Designing a minibinder for a Croceivirga radicis sorting-domain protein

A phenylalanine on a loop, next to an isoleucine and a glycine, is the landmark of this site on the secretion system C-terminal sorting domain-containing protein of Croceivirga radicis. Beside the loop lie strands bearing both hydrophobic and charged side chains.

Target sequence: MKHIYLCLFMVCISLSANAFHNTTPKSETSKIKLYPNPAYGNEIYITTSATGNKIVTVYDIFGGVQLKKQLTTNTLDISRLSAGTYILEVIQNNTTMTHKLVVK

Starting binder: SIIEEVFDELGFSPEQRAKFNAGMARLIIEKAKKKGYSEEEIREMAKEYIEAYAKGDKEVLEKYVDFLSEDN

The two are predicted to dock like this:
């Protein structure tokens, strides 16, 4: 019944994460759009709300990197990707954005 | 780090740790921080993902793909 001691224990463990502090209750969103998604062809278009070069990394659901490219345009060649579900990560202007990519 | 603490809790061998692809777990942790989850919630999310990775539980792994795809 007294689970408060378990919560206090968990709080002590979490103190190790204090090196990483953010105060962002309501931040602006960085927008990323992928088209087409699901993808049936050999390339997709990646647009963001900002300008600048994009570092794109594609992970499978197990976190394995399947593709990594620096783009100066808005197109990514996905011909090497098997059918499946992926996370597409874009790093642009020190901002990280992620989006689900479904390849058919 | 949260990932290493979870490894210790789950009893990951050195071989399991060396094979683990930390990229997804780091993305999950960073997005959860931006969304304002508590440190305890973030640890539980990382643990759930890492357990699912070890078990090959694709349903849970895809749940975290969906989480990473949410607008913030």

All structures and binding changes here come from computer modelling, with nothing measured at the bench. The helical binder begins with helix 5 running from the target's I61 and F62 to its T98, H99 and K100, and helix 3 lying near the target's Y59. Each mutant carries replacements in the binder and is compared with the template, the best design so far.

Mutant 1. Binder L68, in helix 5, rests on target I87 and hydrogen-bonds through the backbone to target T98. What does L68->F do? Prediction: binding is much weaker. The ring touches target I87, T98 and H99, and the backbone bond moves to target K100. Helix 3 loses contacts with target Y59 and T98, suggesting that the extra bulk displaces the binder.

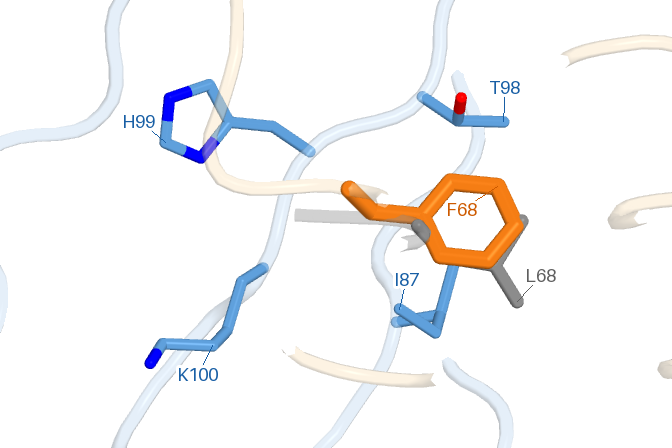
L68->F near target I87, T98, H99 and K100, with the old side chain gray, the new one orange and target residues blue. Each close-up shows one of several predicted models, with close polar atoms joined by dashes; the text follows the consensus of the predictions, so the two can differ.

Mutant 2. Binder N21, in a loop, touches target G63 and G64. In helix 5, L61 lies against target I61 and F62, while S69 meets target H99 and bonds to the backbone of target K100. How do N21->H, L61->F and S69->T fare? Prediction: the effect is strongly negative. No reliable bound arrangement emerges. Every side chain grows, so crowding is plausible, but none can be singled out.

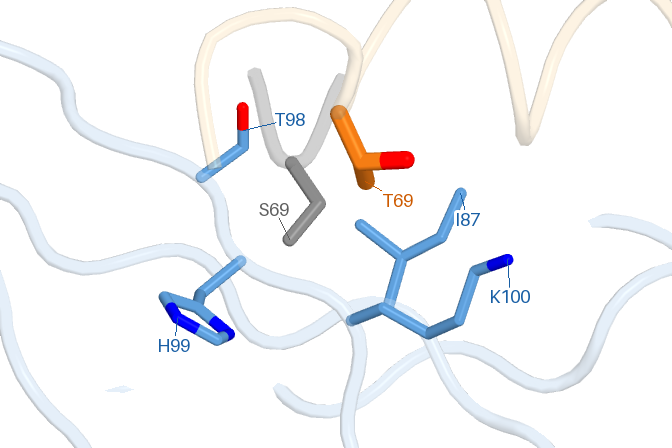
S69->T near target T98, H99 and K100.

Mutant 3. Binder L61 contacts both I61 and F62 of the target. What happens with L61->W alone? Prediction: the modelled interaction gets far weaker. Tryptophan keeps target I61 but loses F62, and although binder K31 and K34 gain hydrogen bonds, other contacts around the loop disappear. The double ring probably fits poorly here.

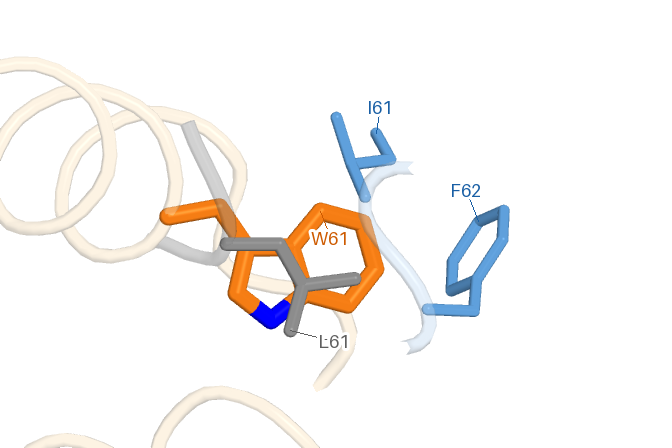
L61->W beside target I61 and F62.

Mutant 4. Binder G23, in helix 3, only grazes target Y59, and Y53, in helix 4, leans on target F62. What follows from G23->R with Y53->W? Prediction: binding is stronger, and this becomes the template. The binder shifts, with arginine lying against target Y59 and forming a salt bridge to target E89, while tryptophan stays on F62. Arginine's long stem and positive tip suit an aromatic ring beside an acid, though either replacement could supply the gain.

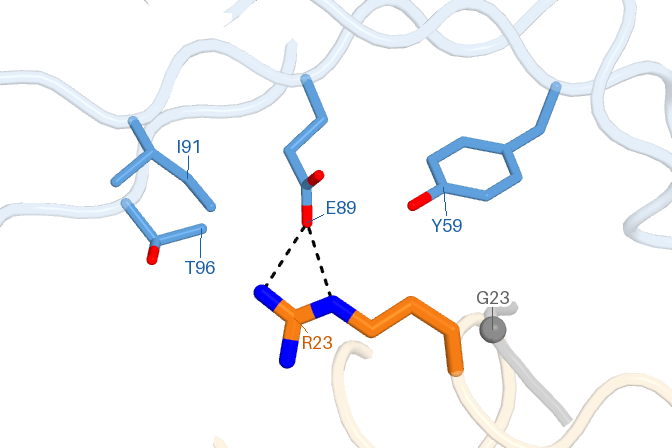
G23->R near target Y59 and E89.

Mutant 5. Binder L61 sits on the target's loop, and V65, a turn along helix 5, touches target I61, I87 and K100. What comes of L61->E with V65->A? Prediction: the pair is highly damaging. Glutamate still meets target I61 and F62, but alanine no longer reaches I61. A charge against greasy side chains and thinner packing could both contribute.

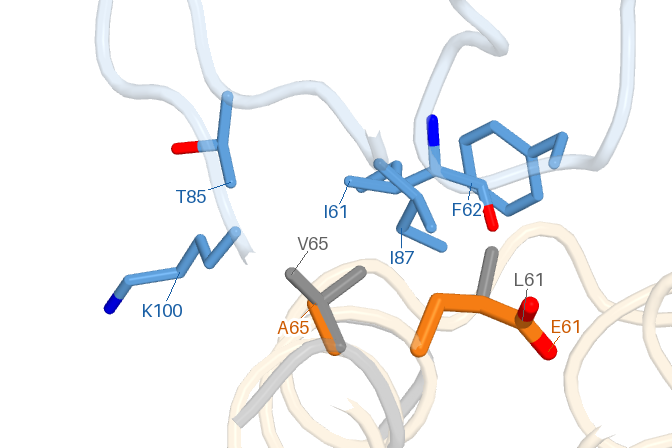
L61->E and V65->A near target I61, F62, I87 and K100.

Mutant 6. Binder Y49, in helix 4, now only brushes target I61, F62 and G63, while L68 rests on target I87 and bonds to T98. How does the template respond to Y49->E and L68->I? Prediction: binding is weaker. Isoleucine keeps leucine's contacts, glutamate makes no lasting ones, and binder M24 loses target Y59. The cost may lie in removing the ring, or in isoleucine's poorer fit to a helix.

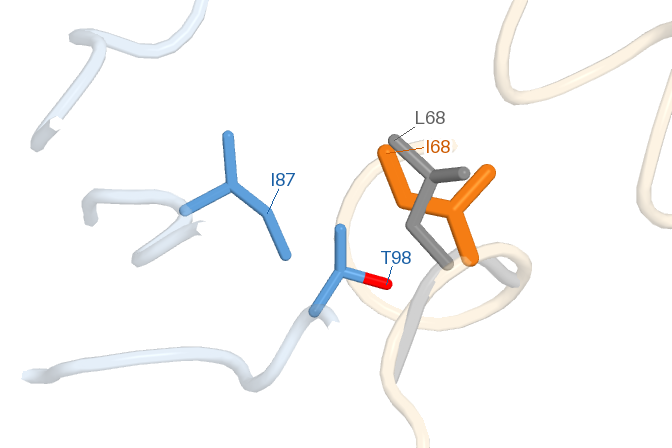
L68->I beside target I87 and T98.

Mutant 7. Along binder helix 5, K58 touches target I61 and F62, E62 touches target I61, and D66 forms a salt bridge with target K100. What do K58->I, E62->D and D66->Y do together? Prediction: they sharply diminish binding. Isoleucine retains both partners, but aspartate merely skims target T85 and tyrosine finds no stable contact. Losing the salt bridge and the glutamate's reach may explain this.

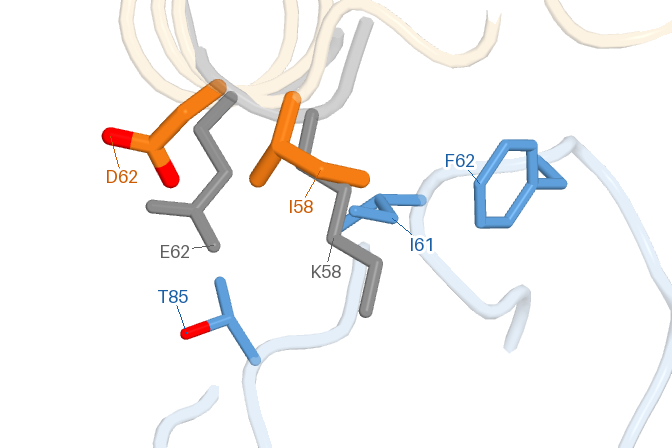
K58->I and E62->D near target I61, F62 and T85.

Mutant 8. Binder N72, the last residue of the chain, has no lasting contact with the target. Does N72->Q matter? Prediction: the effect is strongly negative, with the binder no longer placed reliably. The contacts offer no explanation for such a response to a slightly longer amide.

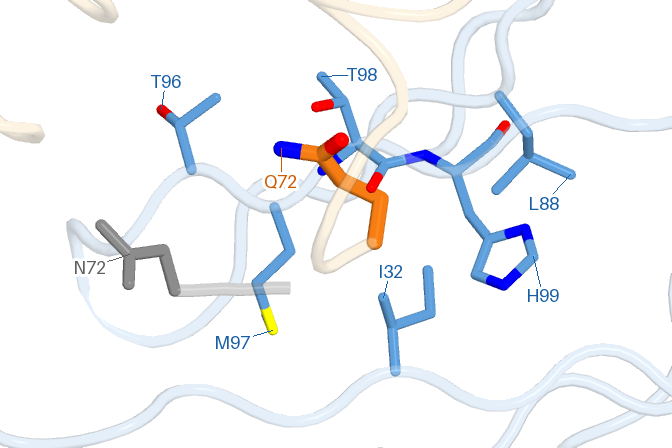
N72->Q near target M97, T98 and H99.

Mutant 9. Binder L61, E62 and V65 all touch target I61, with L61 also on target F62 and V65 on target I87 and K100. What is the result of L61->M, E62->D and V65->Q? Prediction: binding is far weaker. Aspartate gains a salt bridge to target K100, but it and methionine both leave target I61, as does binder K58. Polar glutamine now lies on target I61 and I87. The new charge pair apparently cannot offset poorer hydrophobic packing.

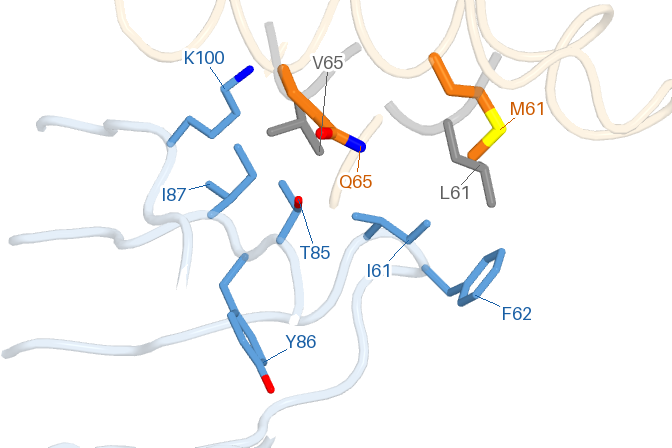
L61->M and V65->Q near target I61, F62 and I87.

Mutant 10. Binder N21 now hydrogen-bonds to the backbone of target G63, L68 covers target I87, and S69 bonds to the backbone of target K100. Where do N21->L, L68->R and S69->A lead? Prediction: the modelled interaction gets much weaker, and no dependable complex forms. Leucine and alanine lack hydrogen-bonding side chains, and arginine brings charge to a hydrophobic spot, so any of them might be responsible.

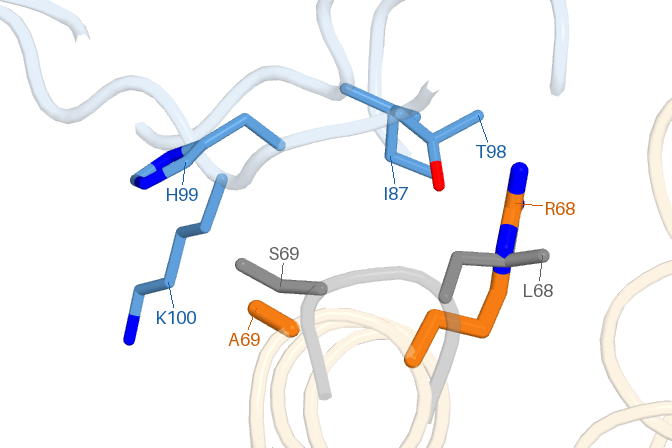
L68->R and S69->A near target I87, H99 and K100.

Mutant 11. Binder M24, in helix 3, touches target Y59, G63 and I87. What does M24->V change? Prediction: it is advantageous, giving a new template. Valine keeps the same partners, while binder V65 picks up target T85 and binder S69 gains a hydrogen bond to target H99. The compact side chain may let helix 5 settle more closely.

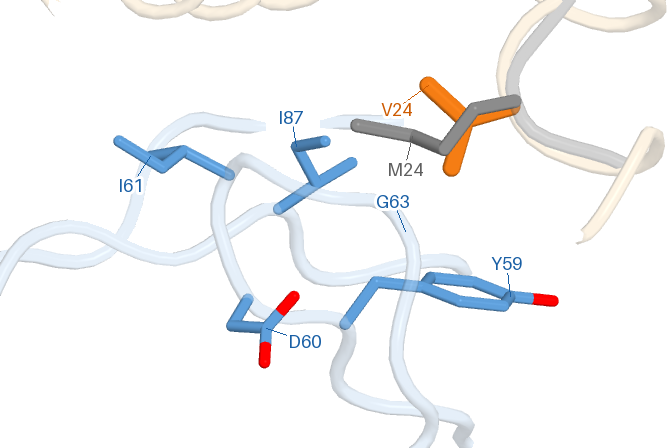
M24->V near target Y59, G63 and I87.

Mutant 12. Binder V65 lies among target I61, T85, I87 and K100, and D66 pairs with that lysine. What about V65->L with D66->E? Prediction: the pair diminishes binding. The salt bridge survives and leucine trades target K100 for Y86, but binder V24 loses target G63 and I87, and binder E62 loses target I61. The longer side chains may prop the surfaces apart.

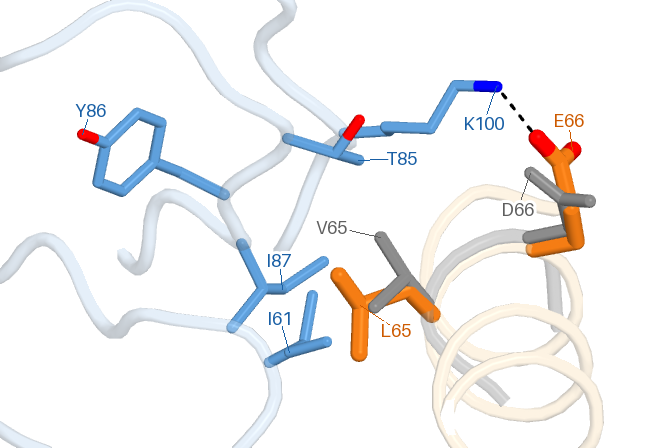
V65->L and D66->E near target T85, Y86, I87 and K100.

Mutant 13. Binder E30, in helix 3, makes no sustained contact with the target. What is the effect of E30->M? Prediction: binding is essentially unchanged, and the template stays. Methionine reaches target T96, but this peripheral contact seems to add little.

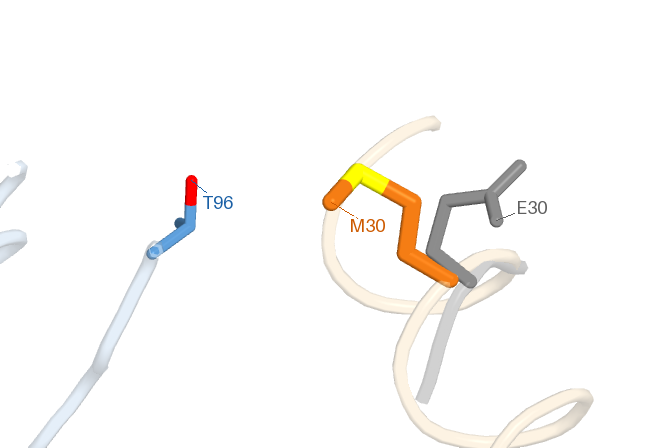
E30->M beside target T96.

Mutant 14. Binder D71, in the terminal loop, just brushes target K31. How does D71->Y perform? Prediction: it is tolerated without a clear gain, so it is not kept. Tyrosine lies against the lysine, perhaps exchanging a weak charge attraction for similarly modest packing.

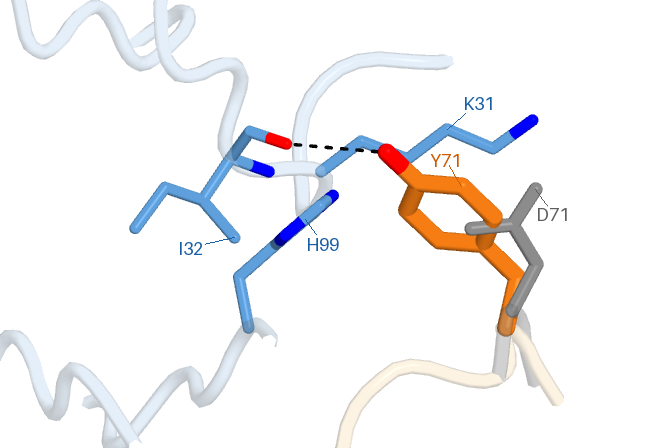
D71->Y near target K31, I32 and H99.

Mutant 15. Binder L61 still nestles against target I61 and F62. What does L61->Y bring? Prediction: it is severely damaging. Tyrosine touches both residues, yet binder K58 loses target F62, and binder E62 and V65 lose target I61. As with tryptophan, a large ring seems to disturb its neighbours' packing.

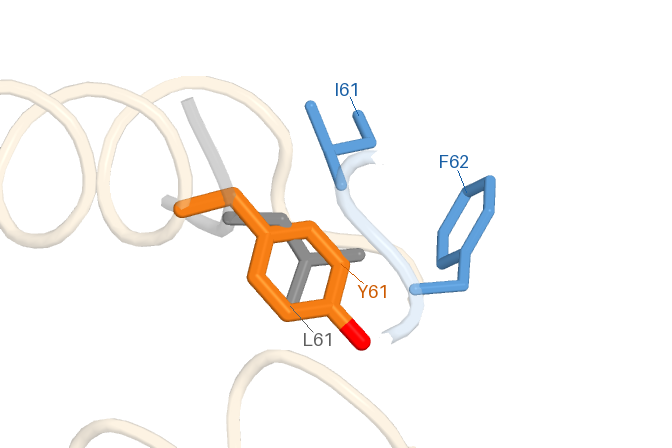
L61->Y beside target I61 and F62.

Mutant 16. Binder N21 bonds to the backbone of target G63, L61 touches target I61 and F62, and E62 touches target I61. How do N21->M, L61->F and E62->Q combine? Prediction: binding is much weaker, with no trustworthy placement of the binder. A ring at position 61 is a suspect again, although losing the asparagine's hydrogen bond or the glutamate's charge could also matter.

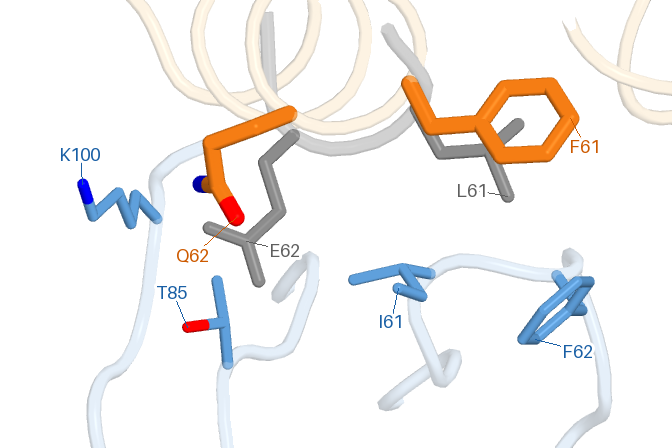
L61->F and E62->Q near target I61, F62 and K100.

Mutant 17. Binder K58 lies against target I61 and F62. What happens when K58->E reverses its charge? Prediction: the modelled interaction stays about level, and the template is retained. Glutamate keeps both contacts, while binder V24 loses target G63. The side chain's carbon stem probably matters more here than its charge.

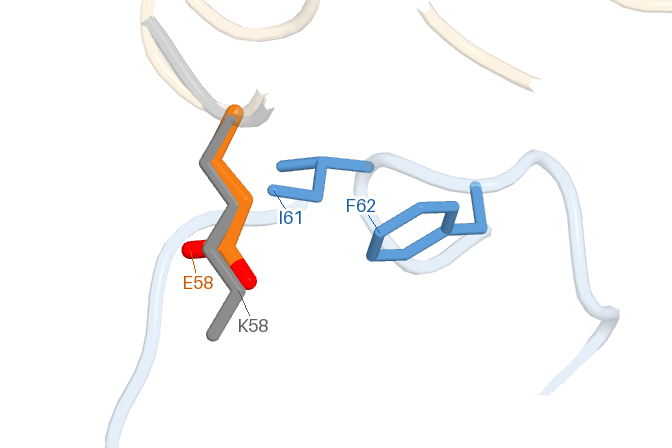
K58->E beside target I61 and F62.

Mutant 18. Binder V6, in helix 1, and I50, in helix 4, have no lasting target contacts, while K58 touches target I61 and F62. What do V6->I, I50->M and K58->E do together? Prediction: they boost binding, and all are kept. The contacts match those with K58->E alone and do not explain the gain. Since that replacement was neutral by itself, one or both of the others probably contribute, perhaps through the binder's internal packing.

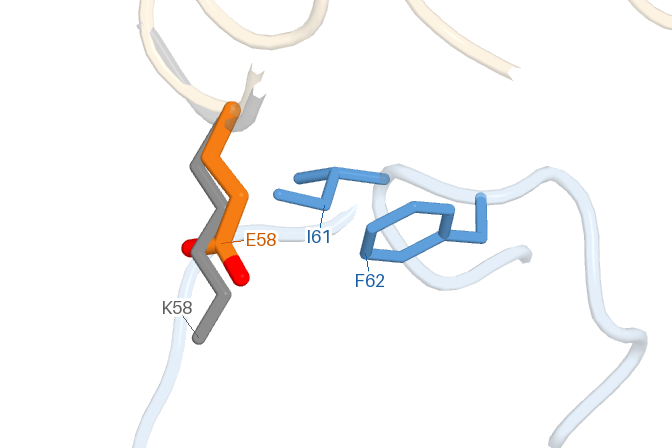
K58->E near target I61 and F62.

The best design overall is mutant 18, which carries V6->I, G23->R, M24->V, I50->M, Y53->W and K58->E. Its interface is modelled with confidence, and its predicted binding is far stronger than the starting binder's.

Final binder: SIIEEIFDELGFSPEQRAKFNARVARLIIEKAKKKGYSEEEIREMAKEYMEAWAKGDEEVLEKYVDFLSEDN

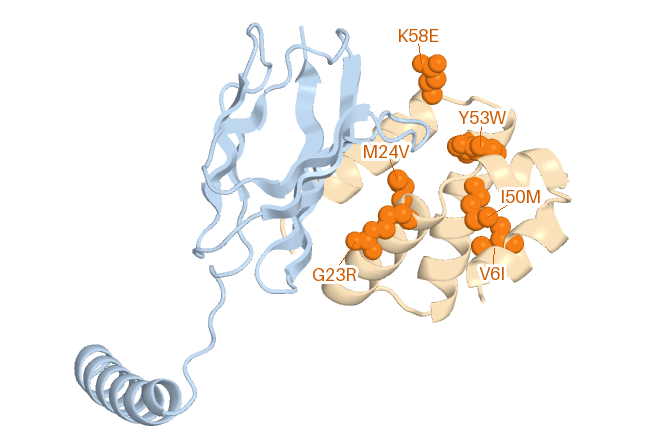
The final complex, with the target pale blue, the binder pale orange and side chains that differ from the start as orange spheres.

The predictions favor closely fitted aliphatic side chains over target I61, F62 and I87: leucine at binder positions 61 and 68 and valine at 65. Valine is also preferred to methionine at binder 24, against target Y59. Binder 58 accepts lysine or glutamate, and E62 adds packing on target I61. Arginine at binder 23, spanning target Y59 and E89, and tryptophan at 53, which finally both covers target F62 and bonds to its backbone, are favored as a pair.

Polar contacts complete the interface: binder N21 with the backbone of target G63, D66 with target K100, and S69 with target H99 and the K100 backbone. These are worth keeping, though none was replaced alone. The predictions argue most clearly against aromatic rings at binder 61 or 68 and, less directly, against resizing V65. They also disfavor glutamine at binder 72, for unclear reasons, and show little reward for extra contacts with target T96 or K31.